Minibinder design against bleomycin resistance protein

This site on bleomycin resistance protein mixes several kinds of chemistry in a small area. Nonpolar side chains lie among acidic and basic ones on a surface built from helices, strands and loops, so a binder has to cover greasy patches without leaving buried polar groups short of partners.

The target sequence was: MTSGTKAPPNVKQAVPFFTVENMENSLRFYVQGLGFTMNKKWIDEGKLRWCWLEHGDAALMLQESRKEGQHSWRPSGKVGEGVSICFICGDALAIYREITSRGIAAKRPFVGNAMWVTSVADPDGYRLDFESPTDAPEESEYTPENP

The starting design was an 84-residue helical minibinder: MTEEEREEYEFAVFVAAVQTASDARKAGSDEEYMAVLEEQGAEVAAELRELPGLSEEEVEAYFERYLEEFLAIIESDPAFRERR

Predicted complex (target, then binder):
Amino acid sequence: MTSGTKAPPNVKQAVPFFTVENMENSLRFYVQGLGFTMNKKWIDEGKLRWCWLEHGDAALMLQESRKEGQHSWRPSGKVGEGVSICFICGDALAIYREITSRGIAAKRPFVGNAMWVTSVADPDGYRLDFESPTDAPEESEYTPENP
Amino acid sequence: MTEEEREEYEFAVFVAAVQTASDARKAGSDEEYMAVLEEQGAEVAAELRELPGLSEEEVEAYFERYLEEFLAIIESDPAFRERR
């Protein structure tokens, strides 16, 4: 066992990989709605089958479900249960104001563990929590007139 | 043109607009931003002209749709509105 010098971890990052019903709806939600950029894509037979989206240092992947053939695959139930993807951000309240101004339904932000938390579900039901530090009291609820 | 072909072309145009908007967001200057628009716009126009069975008017209509999709993405982007 060596000491004094530590090699970089073998695991580089974790990237959520969502199977989605409709790629266009997901792209409108993530790109237009949340400000993600599409940094990589794979097009097969003229259709976008997979993409890599980024927002700052965060990334996620989308793949449209296949409905037919030997390689088809679909989730066997309601997606997104029991998992939330937490995004640490500079201003979770700004995200809330932005997405609600576009008509995206989101719960009113609250303070948990010294973080404002903005929660939203994507078109397939995958849960996203945007969190940013705050000195506001625990369990406070955000009211736009009283940030 | 079949309904399926129309849907395919409309989606392809939307994907191209997403790509242009994504690259434009990463531009570090107005010059870089304009270069992305000019280069990718020319590429989209060229690709539309290669599609079989489209008239010049149809090519123009799909290119206009590409521009509309791109502008909708940019206008929704907080980074571009924050400056205003």

All structures and binding effects described here were computed, and none was measured. A script made each candidate by mutating the best design so far, called the reference.

Candidate 1 combined F14E and P78K, and its predicted binding was far weaker. In the starting design, Phe14 on binder helix 1 lay against the target's Glu24, Leu27 and Arg28, while Pro78 on helix 4 touched target Glu98. The candidate could not be placed reliably on the target. A carboxylate would plausibly suit a spot beside Leu27 and Glu24 poorly, but the lysine may also have contributed.

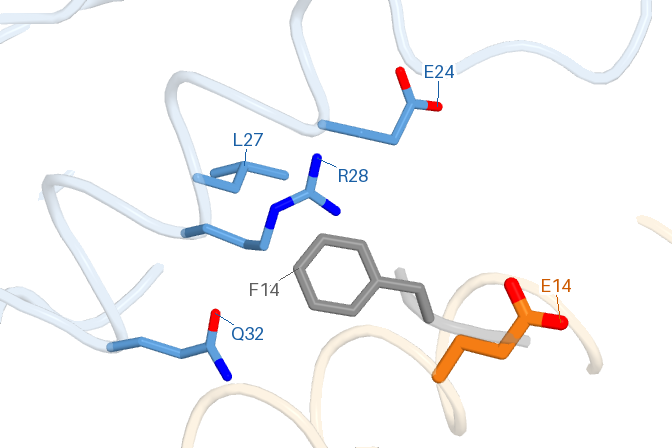
F14E is shown with the old side chain in gray, the new one in orange, and target Glu24, Leu27, Arg28 and Gln32 in blue. Dashes in these pictures mark polar contacts in a single prediction; the text goes by what most predictions agree on, which may be fewer bonds.

With F14I and Q19M, candidate 2 had much lower predicted affinity. The binder's Gln19, on helix 1, had rested on target Met38 and formed hydrogen bonds to its backbone and to target Lys41. Methionine cannot reproduce that amide chemistry, and isoleucine lacks the broad face of phenylalanine. Either loss could have mattered, and no dependable model of the complex emerged.

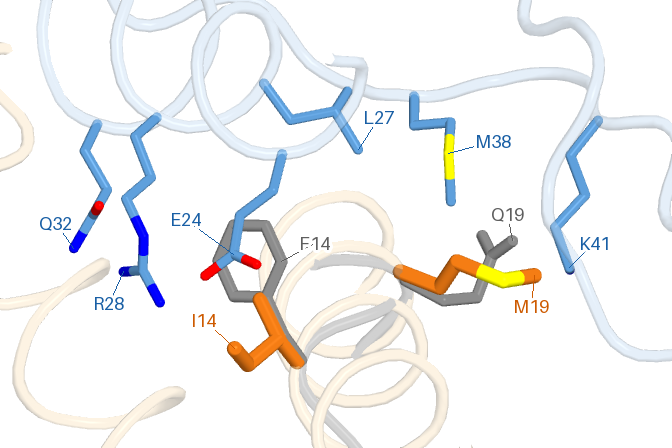
F14I and Q19M are laid onto the reference pose, near target Glu24, Leu27, Arg28, Met38 and Lys41.

Candidate 3 introduced F11H and S76T, and the modelled interaction got stronger. On binder helix 1, Phe11 had packed against target Met23, Glu24 and Leu48. His11 lay against target Lys47 and Leu48 and added hydrogen bonds to Glu24 and the Leu48 backbone, suggesting that a polar ring suits this partly charged spot. On helix 3, Thr76 kept the serine's backbone hydrogen bond to target Arg102 and also leaned on that residue, but gave up a bond to the backbone of target Gln32. The salt bridge from binder Arg81 to target Glu98 was lost too. Neither mutation could be credited alone, and both were carried forward in the new reference.

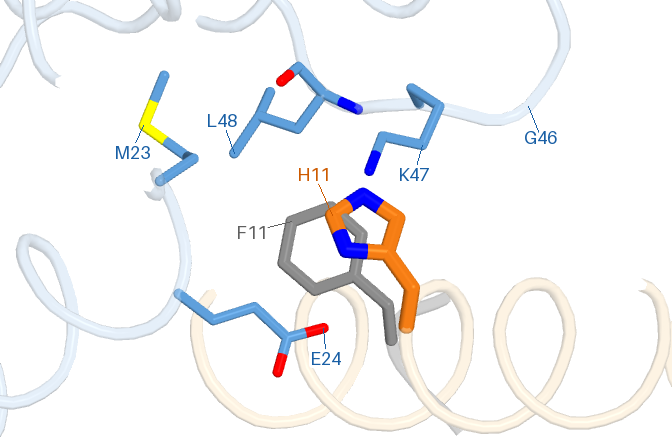
F11H is shown among target Met23, Glu24, Gly46, Lys47 and Leu48.

Q19I and R25L made predicted binding far weaker in candidate 4. The binder's Arg25, on helix 1, had lain along target Val31, Gly35 and Thr37 while hydrogen bonding to the backbone of Val31 and Phe36. The new side chains could replace neither those bonds nor the ones made by Gln19, which may explain why no convincing bound arrangement was found.

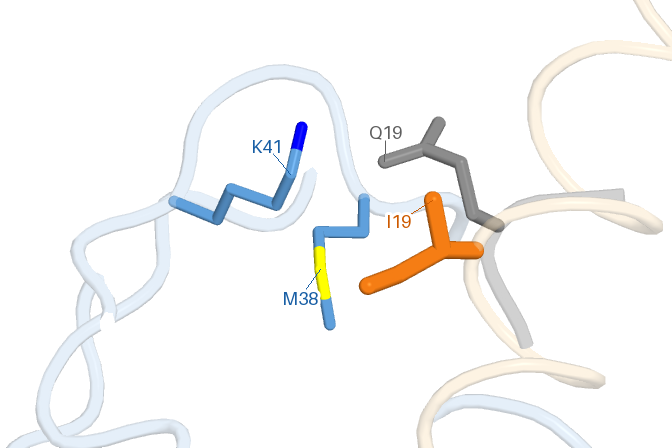
Q19I is shown beside target Met38 and Lys41.

Candidate 5 carried E8I and E69N, which left predicted affinity essentially unchanged. Binder Glu8 on helix 1 had only grazed target Gly46, whereas Glu69 on helix 3 had formed a salt bridge with target Arg28. Neither replacement held a lasting contact, although binder His11 gained packing against target Glu24. The bridge therefore seemed dispensable in this setting. The mutations were not kept.

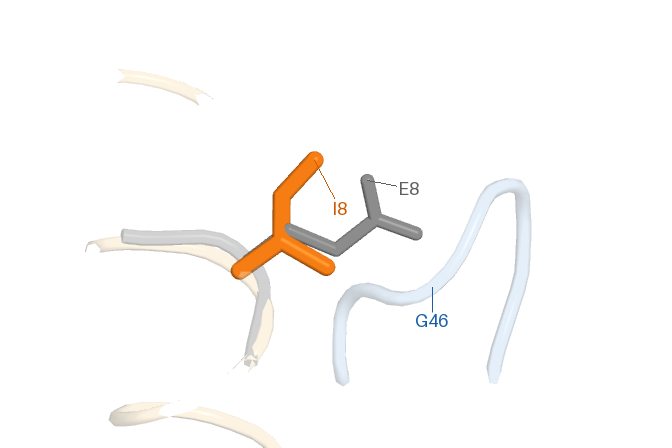
E8I is shown next to target Gly46.

In candidate 6, R25N and I73V weakened the modelled interaction. Asn25 touched only target Thr37 and was probably too short to reach the backbone groups that arginine had bound. Val73 on helix 3 retained the isoleucine's contact with target Gln32 and added Val31. Binder Arg81 regained its bridge to target Glu98, while binder Thr76 lost its hydrogen bond to target Arg102.

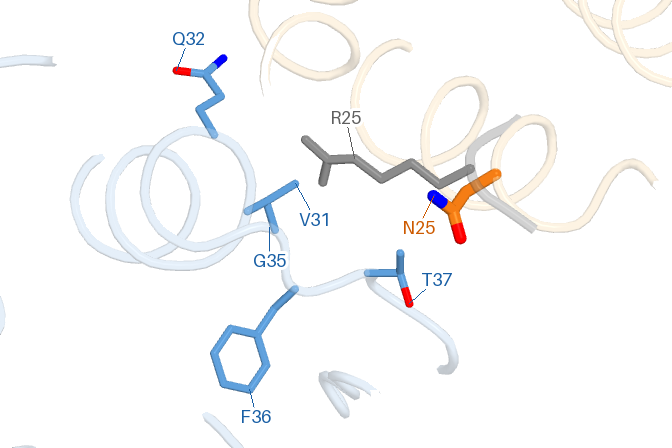
R25N is shown with target Val31, Gln32, Gly35, Phe36 and Thr37.

Candidate 7 paired E5Q with E10R, and predicted affinity was higher. Neither glutamate, both on helix 1, had made a persistent contact with the target, and Gln5 made none either. Arg10, however, formed a salt bridge with target Glu24. Binder His11 now packed against Glu24 as well, although binder Glu7 brought a like charge close to it. The new bridge was the likeliest source of the gain, but E10R was not tested alone. Both mutations joined F11H and S76T in the reference.

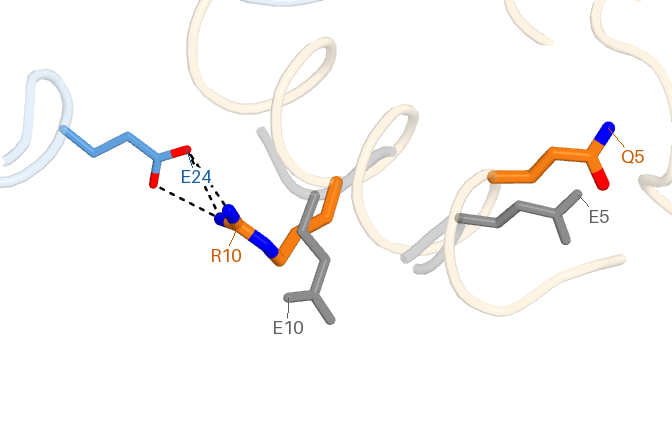
E10R and E5Q are shown with target Glu24.

F14V and R81P gave candidate 8 weaker predicted binding. Val14 still touched target Glu24 but no longer reached Leu27 or Arg28, and binder Val18 picked up contact with Leu27. The bridge from binder Glu69 to Arg28 disappeared. Pro81 on helix 4 removed a positive charge near target Arg102 and made no contact of its own. Lost aromatic packing or strain from the proline may have outweighed that relief.

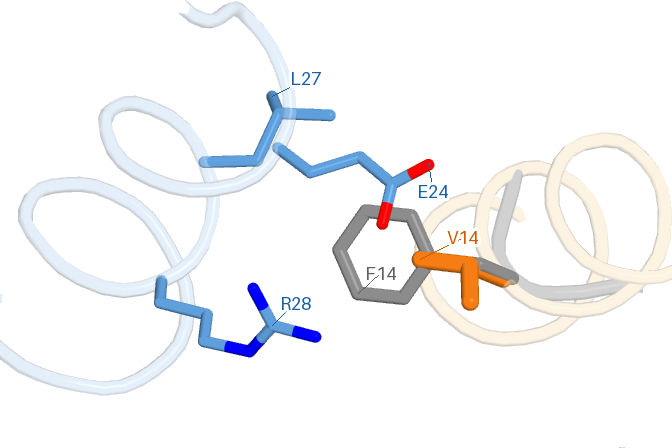
F14V is shown against target Glu24, Leu27 and Arg28.

Candidate 9 contained H11E and Q19I, and the modelled interaction became much weaker. Glu11 lost the histidine's hydrogen bonds and set a negative charge against target Glu24. Ile19 touched target Lys41 but made none of the glutamine's hydrogen bonds. The binder shifted, gaining a salt bridge from its Asp23 to Lys41 and losing the one from its Arg10 to Glu24. Repulsion and lost polar anchoring probably both contributed.

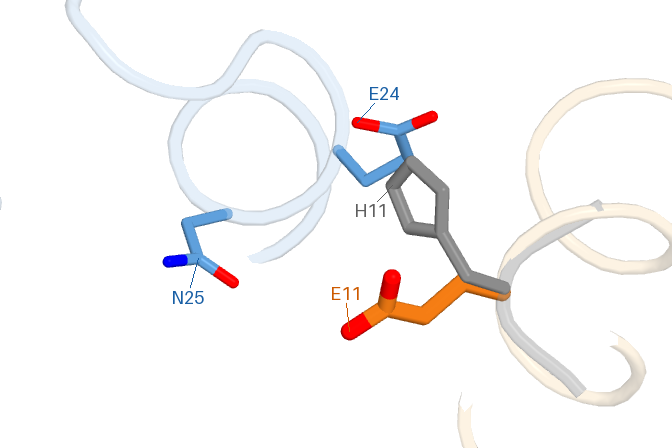
H11E is shown near target Glu24 and Asn25, with the old binder laid onto the new pose.

For candidate 10, with H11Y and F14A, predicted affinity was far lower. No trustworthy placement was obtained, so the new contacts were unknown. Tyrosine may have been too large for the space His11 occupied by target Glu24, Lys47 and Leu48, and alanine removed the ring that had covered target Leu27 and Arg28.

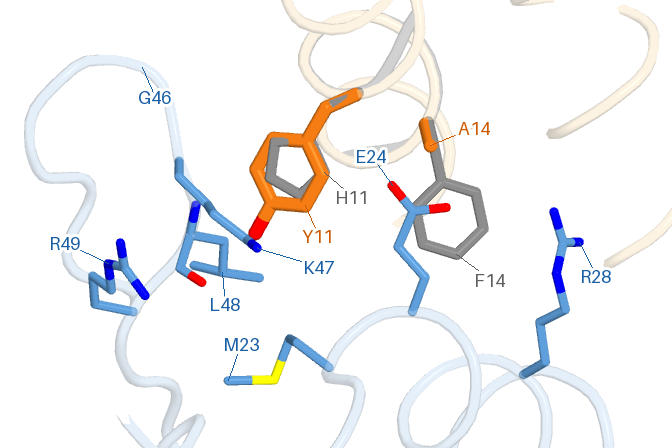
H11Y and F14A are overlaid on the reference pose, near target Met23, Glu24, Arg28, Lys47 and Leu48.

F14P and T76R left candidate 11 with much weaker predicted binding. Here too the bound arrangement was uncertain. Proline removed the aromatic packing and could have distorted helix 1, while arginine put a positive charge at a position that had rested on the target's Arg102.

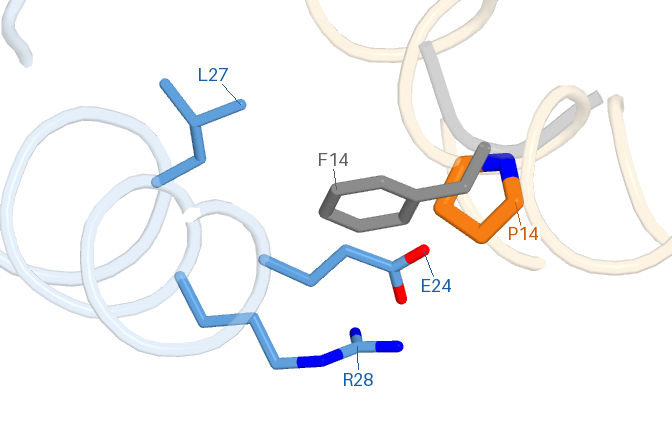
F14P is overlaid on the reference pose beside target Glu24, Leu27 and Arg28.

Candidate 12 brought together R25L and E69Q, and the modelled interaction weakened sharply. Neither new side chain stayed in touch with the target. The hydrogen bonds to the backbone of target Val31 and Phe36 went, along with the bridge to target Arg28 and a backbone bond from binder Ala72 to target Gln32. Since candidate 5 had tolerated losing that bridge, the loss of Arg25 was the more probable cause.

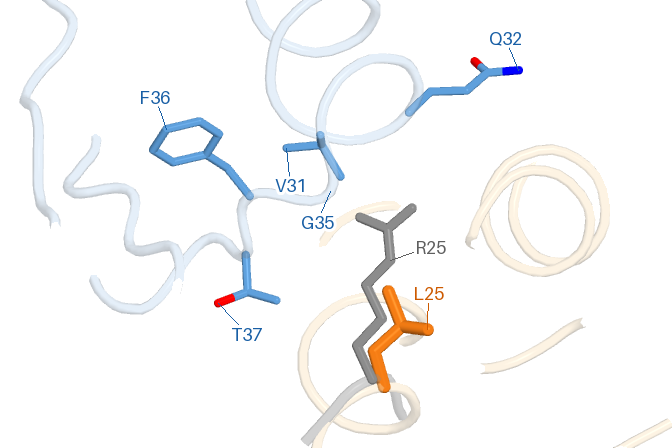
R25L is shown facing target Val31, Gln32, Gly35, Phe36 and Thr37.

With H11Q and A72E in candidate 13, predicted affinity fell steeply. Gln11 preserved the hydrogen bond to the backbone of target Leu48 but not the one to Glu24. On helix 3, Glu72 exchanged the alanine's backbone bond to target Gln32 for a salt bridge with target Arg28. Binder Arg25, though not mutated, lost its hold on the backbone of target Val31 and Phe36, so part of the cost may have been indirect.

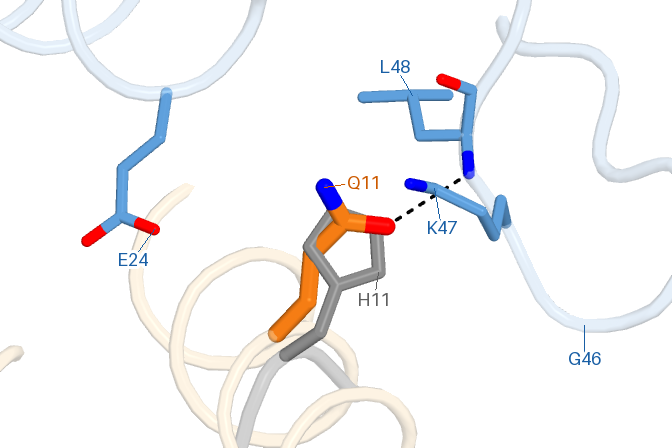
H11Q is shown with target Glu24, Gly46, Lys47 and Leu48.

Candidate 14 had H11R and T76Y, and its predicted binding was weaker. Despite its complementary charge, Arg11 only brushed target Glu24 and made none of the histidine's hydrogen bonds. Tyr76 stayed against target Arg102 without the threonine's bond to the Gln32 backbone, and binder Arg10 came close to the like charge of target Arg28. Opposite charge alone did not appear sufficient at position 11.

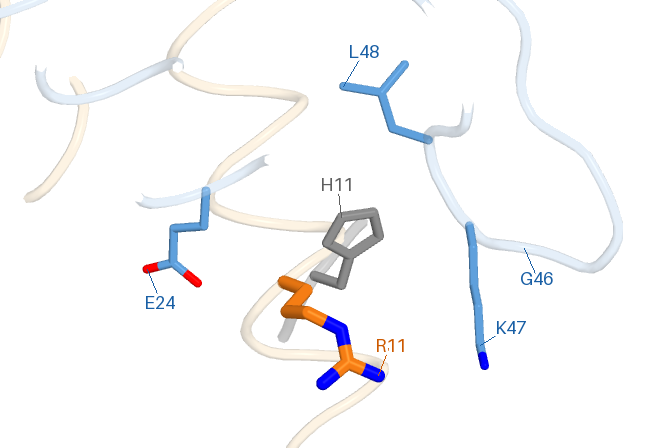
H11R is shown near target Glu24, Gly46, Lys47 and Leu48.

H11D and D30S greatly weakened the modelled interaction in candidate 15. Asp11 formed a salt bridge with target Lys47, but it sat near the negative Glu24 and lacked the histidine's hydrogen bonds. Position 30, on binder helix 2, had no stable target contact before or after. That pointed to the aspartate, in keeping with the glutamate in candidate 9.

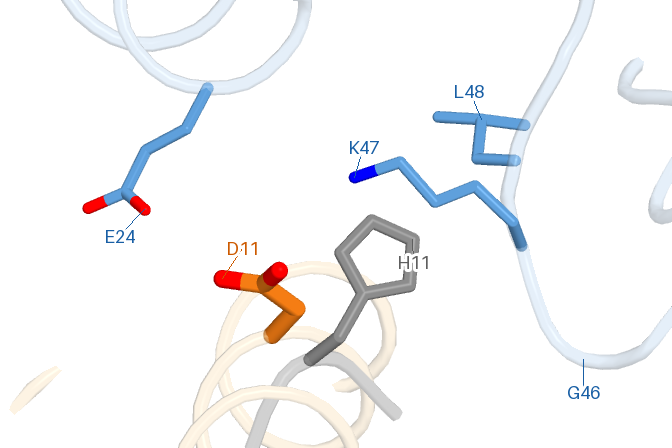
H11D is shown among target Glu24, Gly46, Lys47 and Leu48.

Candidate 16, carrying R25M and E69D, had far lower predicted affinity. It yielded no reliable complex to inspect. Methionine has much of arginine's length but cannot donate side-chain hydrogen bonds to the target backbone, and aspartate has less reach than glutamate toward target Arg28.

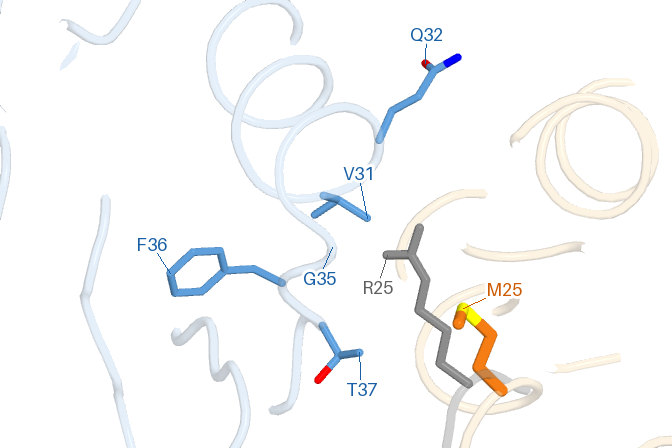
R25M is shown beside target Val31, Gln32, Gly35, Phe36 and Thr37.

In candidate 17, H11M and T76G made predicted binding weaker. Met11 lay against target Glu24 without hydrogen bonding to it or to Leu48. Gly76 lost the threonine's contacts with target Gln32 and Arg102 and may also have loosened helix 3. Binder Arg10 again approached target Arg28, a possible further penalty.

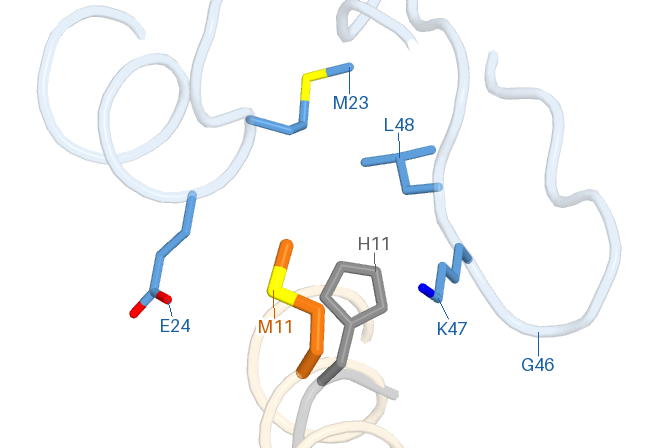
H11M is shown with target Met23, Glu24, Gly46, Lys47 and Leu48.

Candidate 18 combined R25M with E69L, and predicted affinity was lower. Met25 retained contact only with target Thr37, Leu69 scarcely reached target Arg28, and binder Arg65 lay near that same positive residue. The decline was milder than in candidate 16, which differed only at position 69. Leucine was thus better tolerated there than aspartate alongside Met25, for reasons the contacts did not reveal.

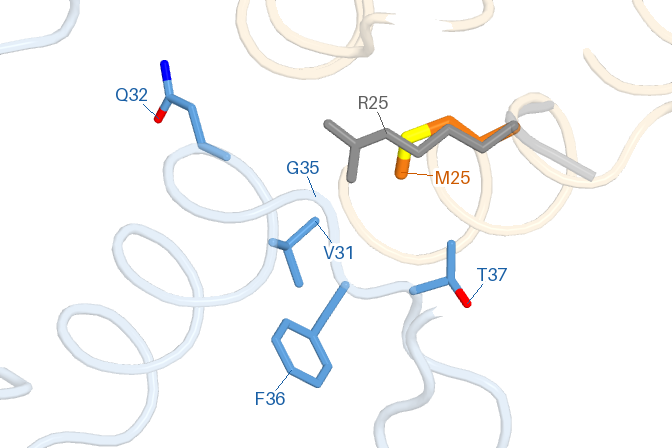
R25M is shown against target Val31, Gln32, Gly35, Phe36 and Thr37.

The best design overall was candidate 7, which carried E5Q, E10R, F11H and S76T. Its predicted binding was far stronger than that of the starting design, and its interface was modelled with confidence.

Its sequence was: MTEEQREEYRHAVFVAAVQTASDARKAGSDEEYMAVLEEQGAEVAAELRELPGLSEEEVEAYFERYLEEFLAIIETDPAFRERR

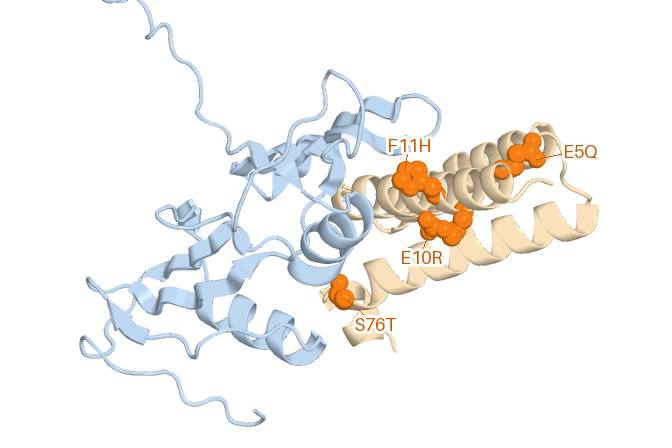
The whole final complex is shown with the target in pale blue, the binder in pale orange, and the side chains that differ from the start as orange spheres.

The predictions favored a binder whose first helix combined a nonpolar center with hydrogen bonds to the target's backbone. In the center, binder Phe14 covered target Glu24, Leu27 and Arg28, and the untested Val15 and Val18 extended the packing to target Leu48, Val31 and Met38. Further along, binder Gln19 and the untested Ser22 bound the backbone of target Met38, and Arg25 reached that of target Val31 and Phe36. Every candidate that replaced Phe14, Gln19 or Arg25 fared worse. Although mutations always came in pairs, this argued for an aromatic ring, an amide and a long hydrogen bond donor at those respective positions.

Near target Glu24, the predictions favored histidine at binder position 11 and, probably, arginine at 10. Helix 3 appeared to play a supporting part, with threonine at 76 fitting between target Gln32 and Arg102 and the salt bridge from position 69 dispensable in at least one setting. The changes to avoid were acidic residues at binder position 11, smaller, charged or helix-breaking residues at 14, and nonpolar or shortened side chains in place of those that hydrogen bonded to the target's backbone.